# Side-chain swaps in a minibinder for a DUF3368 protein

The target is a DUF3368 domain-containing protein from Cyanophyceae.

Target sequence: MIIISDTSPLCYLILIDCIDVLPKLYGQVIVTKTVYQELTAFGTPEKVKKWCQNLLEWLIIHSIDDNYDLELEQLDAGEKSAIILAEQISADLIILDEKFARKIAKSRGLNIIGLLGILYDACLAKLIKPSKFQELQQTNFFVSPQLIEDILNKIDHANV

Starting binder sequence: SEEELLREIRAFFKRQGLDEKLEAALRRSAENGGDEEAFIDAVQDELDDAEFEVFMILFFPDQR

In silico complex, binder last:
């Protein structure tokens, strides 16, 4: 399974101590050099930069053939590079949270998952406790309490 | 059942305070064929990232 990630989902998973769900769910995760540079850039949370000092074998850094694409020029560099790589290597899944990037990726036939979807799947696989959704609310991740309540109720019904 | 699903979808949008966005999505869906794919696309246009992710988890998990 070939899975590529954008920057911000990785940051949040590191901040809430859930990054290890990724190898357990997916085996390996690929990032572009651009995404990796964003993870280690000035202004990135110190916890994330420290995590990146000892990269684990399951996180693969991959180069891209950077071809001009007018539609992708509207995206942040990390998002653009992730979509380029996903098309280049025929990725099975791309991890994206930004609305416009997700819409472009969908229109190009890419399969997409976001941070909430990863945490939901990790809960169903019993890799994390549902309380991780409350930990996410303590970050600057934009999500309403009502949305979190709805997903937690879904998890409870799935255990039946 | 489609009726039961739509009732649950309306409740979800109401809880989020997004009733007008659901009505806009239903209108746009009907203009674009009115099938399930047209509805999901119309909802995606109305919702933010987190709202749409949860919408799909709740109502269309096999199409995520």
């Amino acid at each position: 399974m070939i899975i590529i990630s954008d920057t911000s989902p990785l940051c949040y998973l590191i901040l809430i101590d859930c990054i290890d769900v990724l190898p357990k769910l997916y085996g390996q995760v690929i990032v572009t050099k651009t995404v990796y540079q964003e993870l280690t850039a000035f202004g990135t949370p110190e916890k994330v930069k420290k995590w990146c000092q000892n990269l684990l074998e399951w996180l693969i850094i991959h180069s891209i053939d950077d071809n001009y694409d007018l539609e992708l020029e509207q995206l942040d560099a990390g998002e653009k590079s992730a979509i380029i790589l996903a098309e280049q290597i025929s990725a099975d899944l791309i991890i994206l949270d930004e609305k416009f990037a997700r819409k472009i990726a969908k229109s190009r036939g890419l399969n997409i998952i976001g941070l909430l979807g990863i945490l939901y799947d990790a809960c169903l696989a019993k890799l994390i406790k549902p309380s991780k959704f409350q930990e996410l609310q303590q970050t600057n991740f934009f999500v309403s309490p009502q949305l979190i309540e709805d997903i937690l109720n879904k998890i409870d019904h799935a255990n039946v | 059942s489609e009726e039961e699903l739509l009732r649950e979808i309306r409740a979800f949008f109401k809880r989020q305070g997004l009733d007008e966005k659901l009505e806009a999505a239903l209108r746009r869906s009907a203009e674009n064929g009115g099938d399930e794919e047209a509805f999901i696309d119309a909802v995606q246009d109305e919702l933010d990232d987190a709202e749409f992710e949860v919408f799909m988890i709740l109502f269309f998990p096999d199409q995520r």

All structures and binding effects described here were predicted by computation, not measured.

## 1. F12W

The first swap, F12W, replaced a helix 1 phenylalanine that rested against target L147. Against the starting design, predicted binding was a tie. Tryptophan kept that contact and hydrogen-bonded to target D150, but binder Q16 lost its packing against the target. These effects may have cancelled, and F12 stayed.

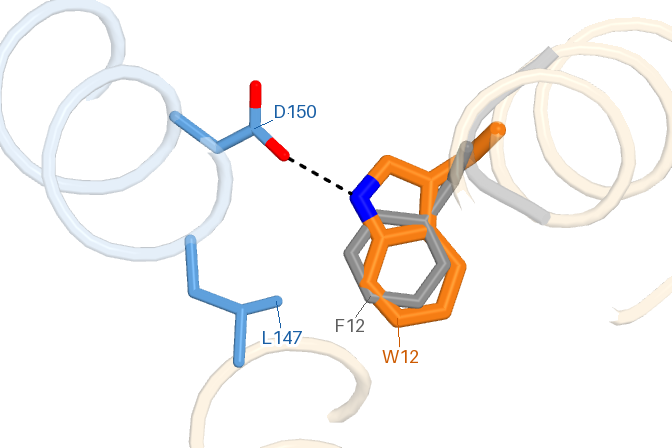
F12W beside target L147 and D150, with the old side chain gray, the new one orange and target residues blue. Here and below, any dashes link polar atoms that lie close in one sampled model; only those that persist from model to model count as bonds in the text.

## 2. E53G

Binder E53, in helix 4, formed a salt bridge with target R102, hydrogen-bonded to the backbone of G114 and G117, and lay against those glycines and L116. E53G was flagged as a predicted affinity loss and dropped. Glycine made no lasting contact. Losing the charge pair probably hurt, and glycine also tends to destabilize helices.

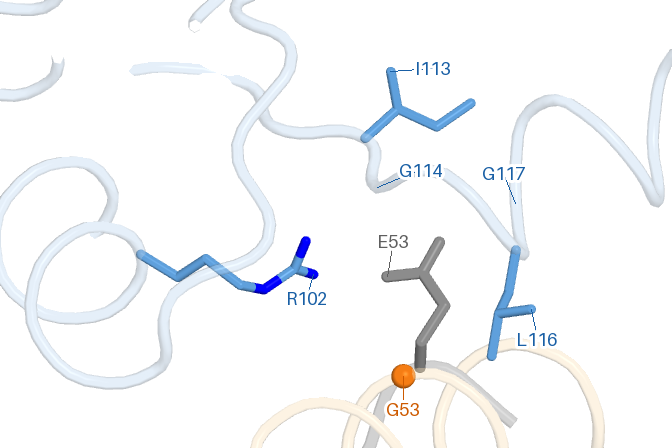
E53G near target R102, G114, L116 and G117.

## 3. R64K

R64K changed the binder's last residue, which paired with target D121 and hydrogen-bonded to the G117 backbone. One would expect this variant to bind about as tightly as the starting design. Lysine gave up the hydrogen bond but preserved the salt bridge, suggesting that charge mattered more. R64 was retained.

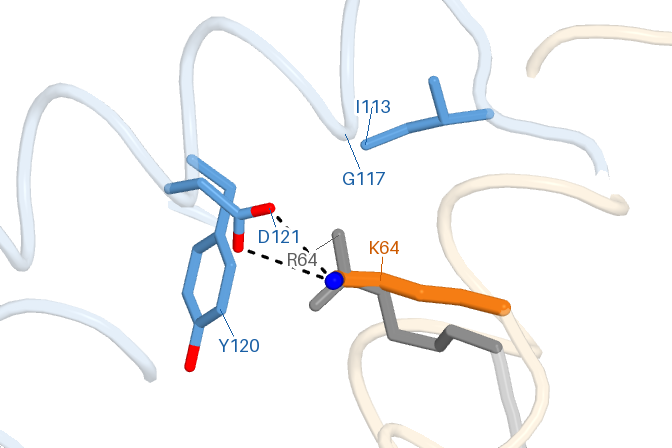
R64K near target G117, Y120 and D121.

## 4. Q16F and E53H

This variant combined Q16F and E53H. Binder Q16, in helix 1, had touched target Q146 and L147 and hydrogen-bonded to D150, while E53 had bridged to target R102. According to the prediction, it bound far worse than the starting design, and it was discarded. Both new rings touched the target, but neither preserved the old polar bonds. Those losses may explain the result, though neither swap was tested alone.

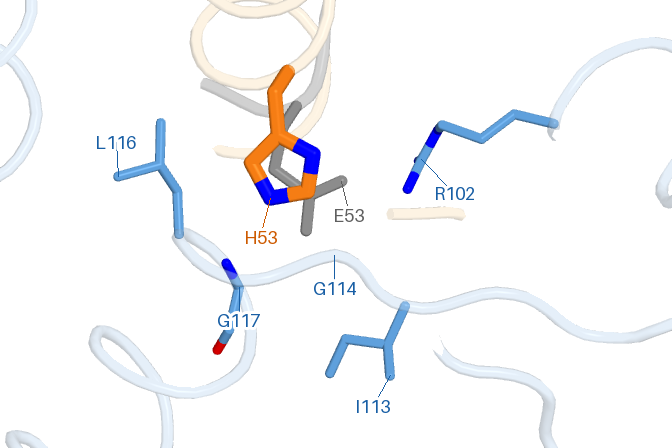
E53H near target R102, G114, L116 and G117.

## 5. E53D

E53D shortened the binder's acidic side chain that reached target R102 and the backbone of G114 and G117. Calculations indicated that it strongly favored complex formation, making this the best design so far.

Aspartate kept the R102 salt bridge, although it lost the backbone bonds and sat near the like-charged target D97. Meanwhile, binder D49 gained its own salt bridge to R102 and a hydrogen bond to the target's E98 backbone. The shorter acid may have let helix 4 settle more favorably around R102.

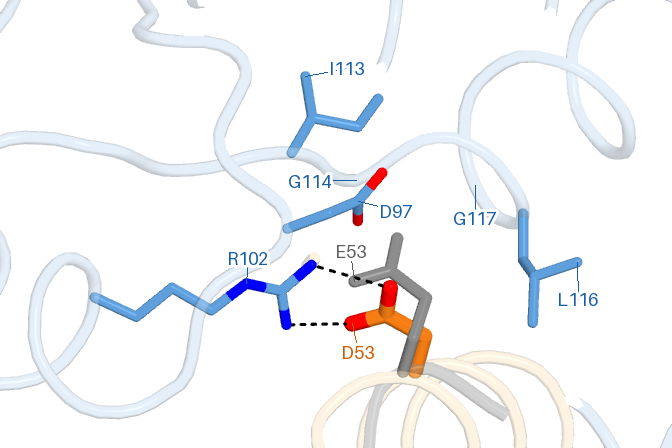
E53D near target D97, R102, G114 and G117.

## 6. L58D

Binder L58, in helix 4, lay against target D150 and K154. L58D left the binder weaker in the prediction than the best design so far, so leucine stayed. Aspartate might have paired with K154, but instead sat close to D150. Repulsion between the acids and the lost packing probably both contributed.

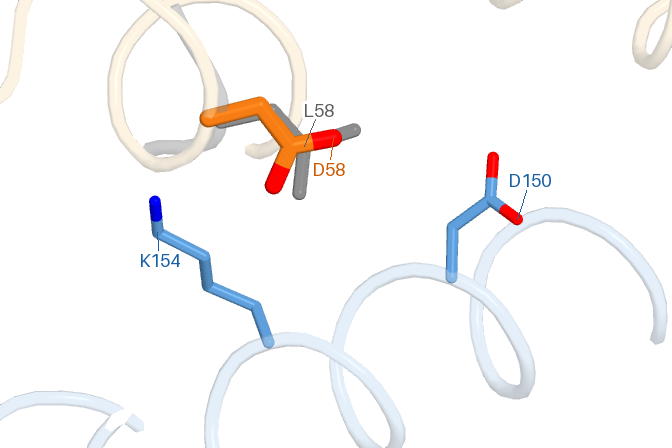
L58D beside target D150 and K154.

## 7. F12V

F12V removed the binder's aromatic ring next to target L147. Predicted binding was level with the best design so far, and the swap was not kept. Valine merely grazed target D150. With both larger and smaller residues tolerated, position 12 appeared to contribute little that was specific.

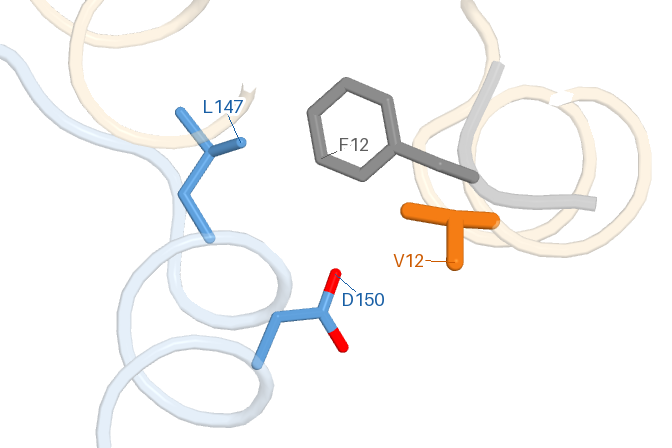
F12V near target L147 and D150.

## 8. R64Q

R64Q put a neutral amide in place of the binder arginine that engaged target D121 and the G117 backbone. The prediction flagged a loss of affinity, and R64 remained. Glutamine only brushed target I113, G117 and Y120. Since lysine had been tolerated, the missing salt bridge was the likeliest cause.

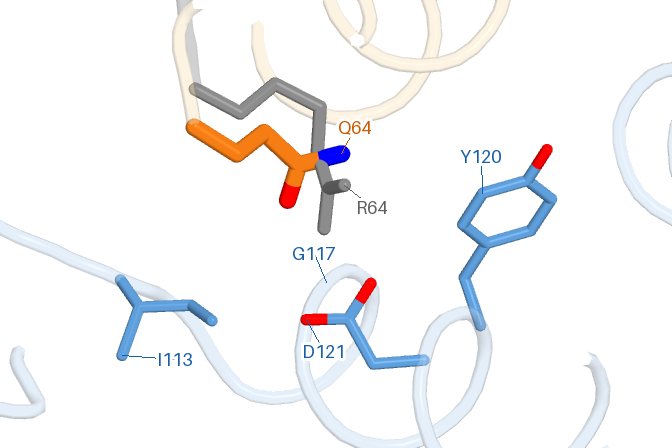
R64Q near target I113, G117, Y120 and D121.

## 9. Q16N

Q16N shortened the binder amide that touched target Q146 and L147 and hydrogen-bonded to D150. This variant would be expected to bind more tightly, and it became the best design so far, carrying E53D with it. Asparagine kept the Q146 contact and the hydrogen bond, while binder F12 and R15 gained packing against D150. The shorter side chain may have let helix 1 nestle closer.

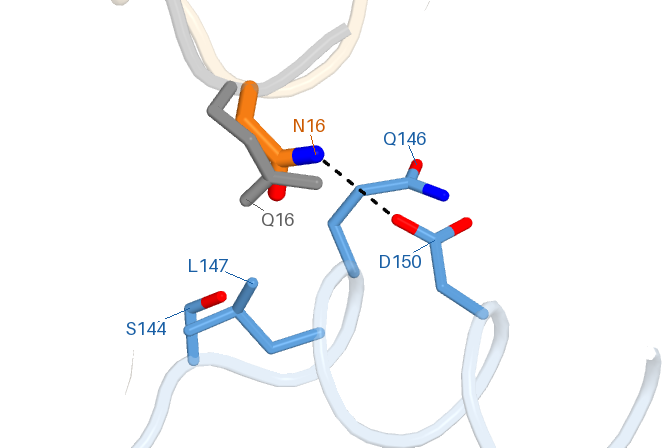
Q16N near target Q146, L147 and D150.

## 10. V54H

Binder V54, in helix 4, by now sat against target L147 and I151. The V54H variant was predicted to bind far worse than the best design so far and was set aside. It could not be placed reliably on the target, so its contacts were uncertain. A larger, polar ring plausibly fitted this hydrophobic spot poorly.

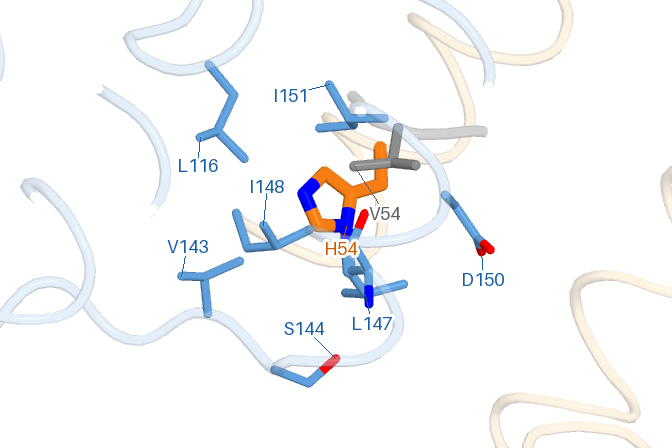
V54H near target L116, V143, L147 and I151.

## 11. V54K

V54K put a long, charged side chain at the same binder position facing target L147 and I151. Calculations indicated that it strongly disfavored complex formation, so valine stayed. Again, no dependable binding arrangement emerged. Crowding and the cost of burying a charge among hydrocarbon side chains were plausible causes.

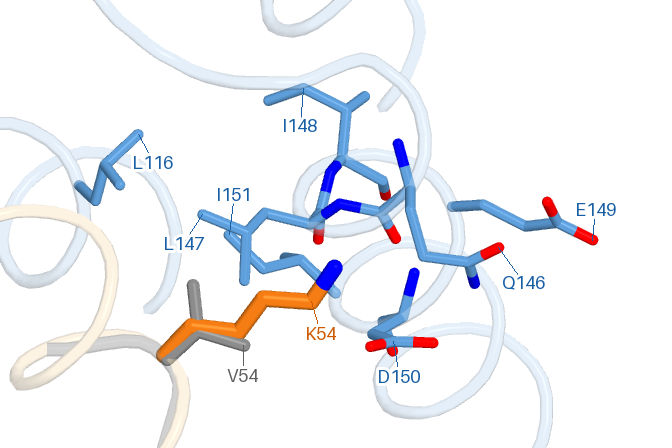
V54K laid onto the earlier design's pose, near target L116, L147 and I151.

## 12. E51Q and V54T

E51Q and V54T changed helix 4 residues that both touched target L147, with V54 also reaching I151. The pair left an about equally good binder in the prediction and was not adopted. Both new residues preserved those contacts. Threonine is branched like valine and similar in size, suggesting that position 54 could accept some polarity if the shape was maintained.

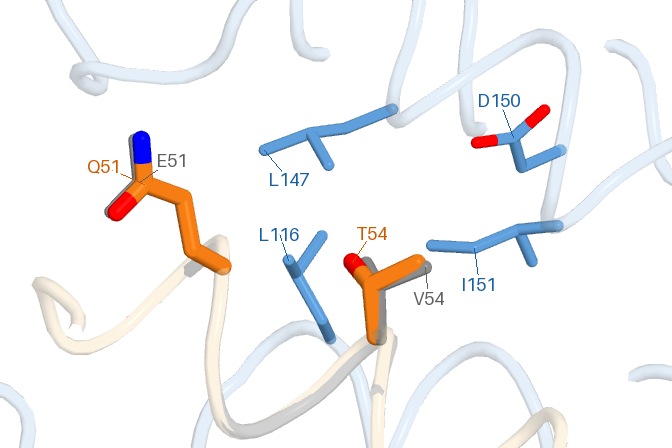
V54T and E51Q near target L116, L147, D150 and I151.

## 13. L47T and D49P

L47T and D49P came together. The backbone of binder L47, in a loop, hydrogen-bonded to target K99. Binder D49, early in helix 4, bridged to target R102 and bonded to the backbone of E98 and K99. Against the best design so far, the predicted advantage went to the variant, and both swaps were carried forward.

T47 kept the backbone bond. P49 gave up aspartate's polar bonds but fitted against target D97, E98, K99 and R102, and binder D45 regained a salt bridge with K103. Proline often suits the start of a helix, and here it also removed a negative charge near the target's acids. Either effect could have helped, but the two swaps' contributions could not be separated.

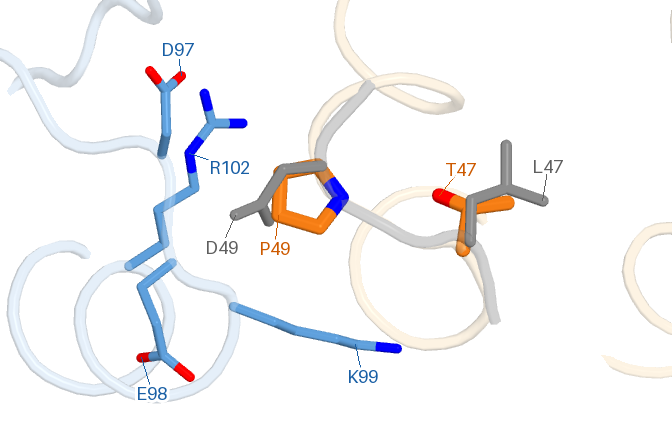
D49P and L47T near target D97, E98, K99 and R102.

## 14. D45T

Binder D45, in helix 3, paired with target K103 and made a backbone hydrogen bond to K99. D45T was flagged as having little predicted effect on affinity and was not kept. Threonine preserved only the backbone bond. The salt bridge apparently added little, as is common when water competes for both charges.

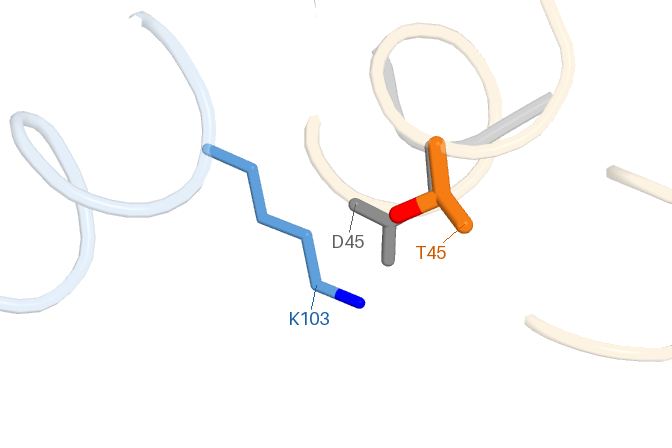
D45T beside target K103.

## 15. Q44Y

Q44Y replaced a helix 3 glutamine that lay against target K106 and hydrogen-bonded to it. One would expect about the same affinity as for the best design so far. Tyrosine rested against target R102 and K106 and bonded to the backbone of R102 and K103, but the K106 hydrogen bond and binder D45's salt bridge disappeared. The exchange seemed even, and Q44 stayed.

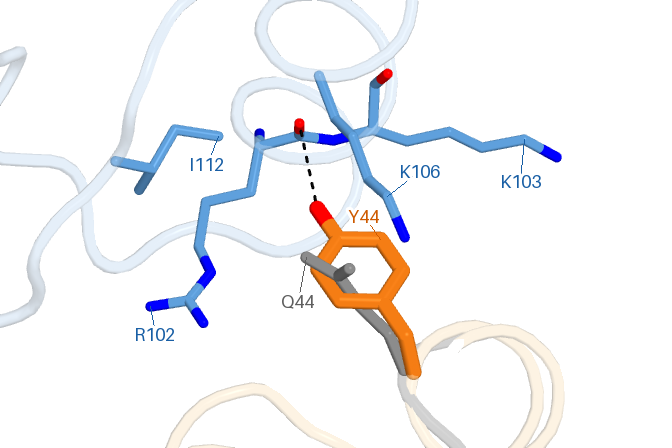
Q44Y near target R102, K103 and K106.

## 16. N16K

Binder N16 now touched target Q146 and L147 and hydrogen-bonded to D150. According to the prediction, the N16K variant bound worse than the best design so far, and it was dropped. Lysine formed a salt bridge with D150, but neighboring binder R15 lost its own, along with its packing against Q146 and D150. The lysine seemed to displace an existing partner of D150, at a net cost.

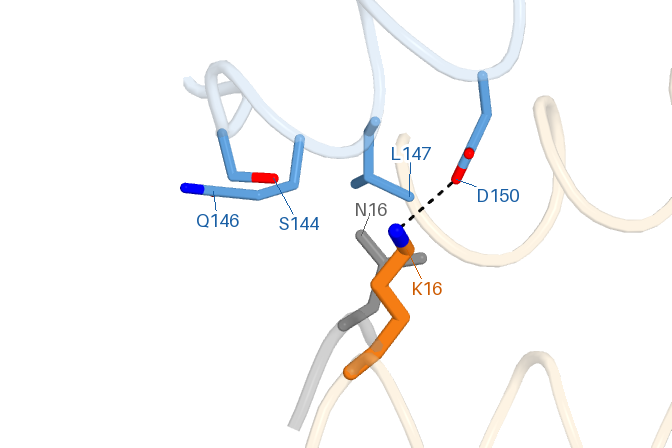
N16K near target Q146, L147 and D150.

## 17. P49F

P49F replaced the binder proline that sat against target D97, E98, K99 and R102. Calculations indicated that it was roughly neutral toward complex formation, so proline remained. Phenylalanine exchanged the E98 and K99 contacts for target F141 and F142, and binder D48 also reached F142. The new aromatic packing may have offset what was lost, so proline did not appear essential.

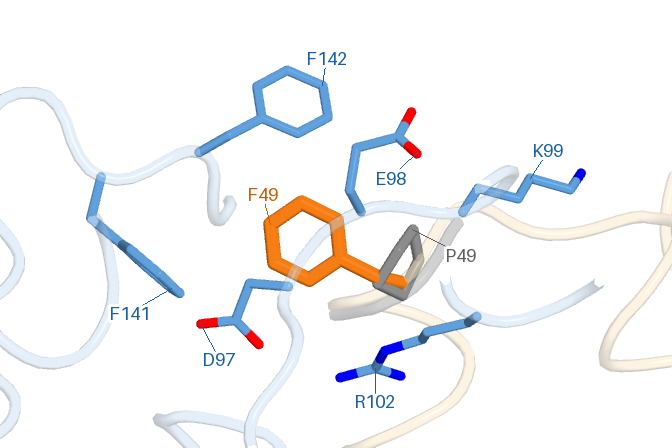
P49F near target D97, R102, F141 and F142.

## 18. D41Q

Binder D41, in helix 3, formed a salt bridge with target K106. D41Q left predicted binding about as strong as in the best design so far and was not adopted. Glutamine hydrogen-bonded to K106 instead, and binder D45 lost its bridge to K103. A neutral polar partner appeared sufficient here.

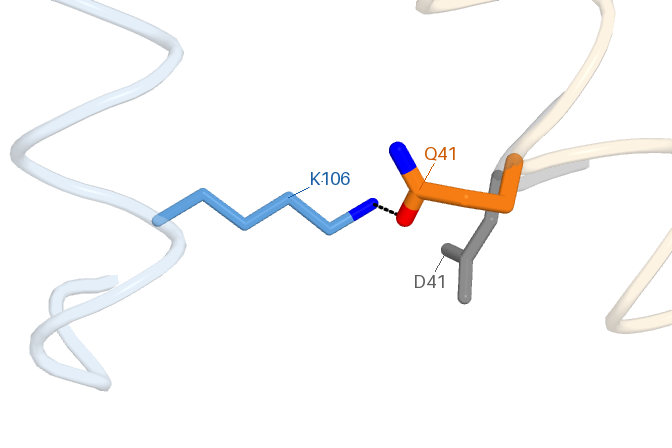
D41Q beside target K106.

## The best design

The best design overall was variant 13, carrying Q16N, L47T, D49P and E53D. It was predicted to bind far better than the starting design, with a confidently modelled interface.

Final binder sequence: SEEELLREIRAFFKRNGLDEKLEAALRRSAENGGDEEAFIDAVQDETDPAEFDVFMILFFPDQR

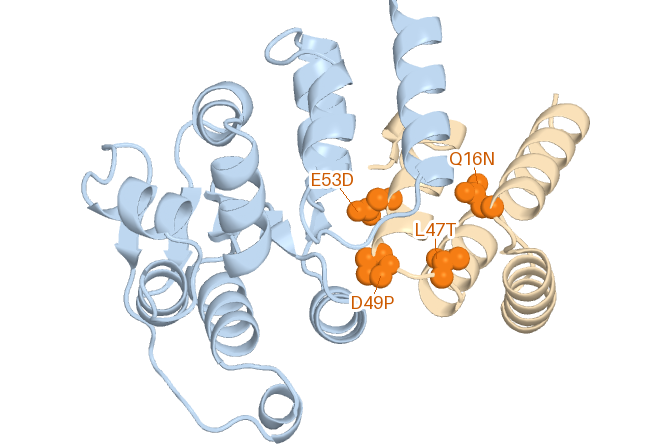
The final complex, with the target pale blue, the binder pale orange and side chains that differ from the start as orange spheres.

## What this target wants from a binder

The predictions favored a binder anchored by helix 4. Position 53 did best with a short acid paired with target R102. Position 54 called for a small, branched side chain against target L147 and I151, and position 58 preferred leucine to an acid beside target D150 and K154. Threonine at binder position 47 and proline at 49 were favored as a pair, with phenylalanine a comparable alternative at 49.

Elsewhere, the predictions favored a positive charge at binder position 64 for target D121, and a short amide at 16 that shared target D150 with binder R15. Binder positions 12, 41, 44 and 45 accepted the swaps tried with little change in predicted affinity.

The choices to avoid, by these predictions, were glycine at binder position 53, histidine or lysine at 54, aspartate at 58, glutamine at 64, lysine at 16, and the combination of Q16F with E53H.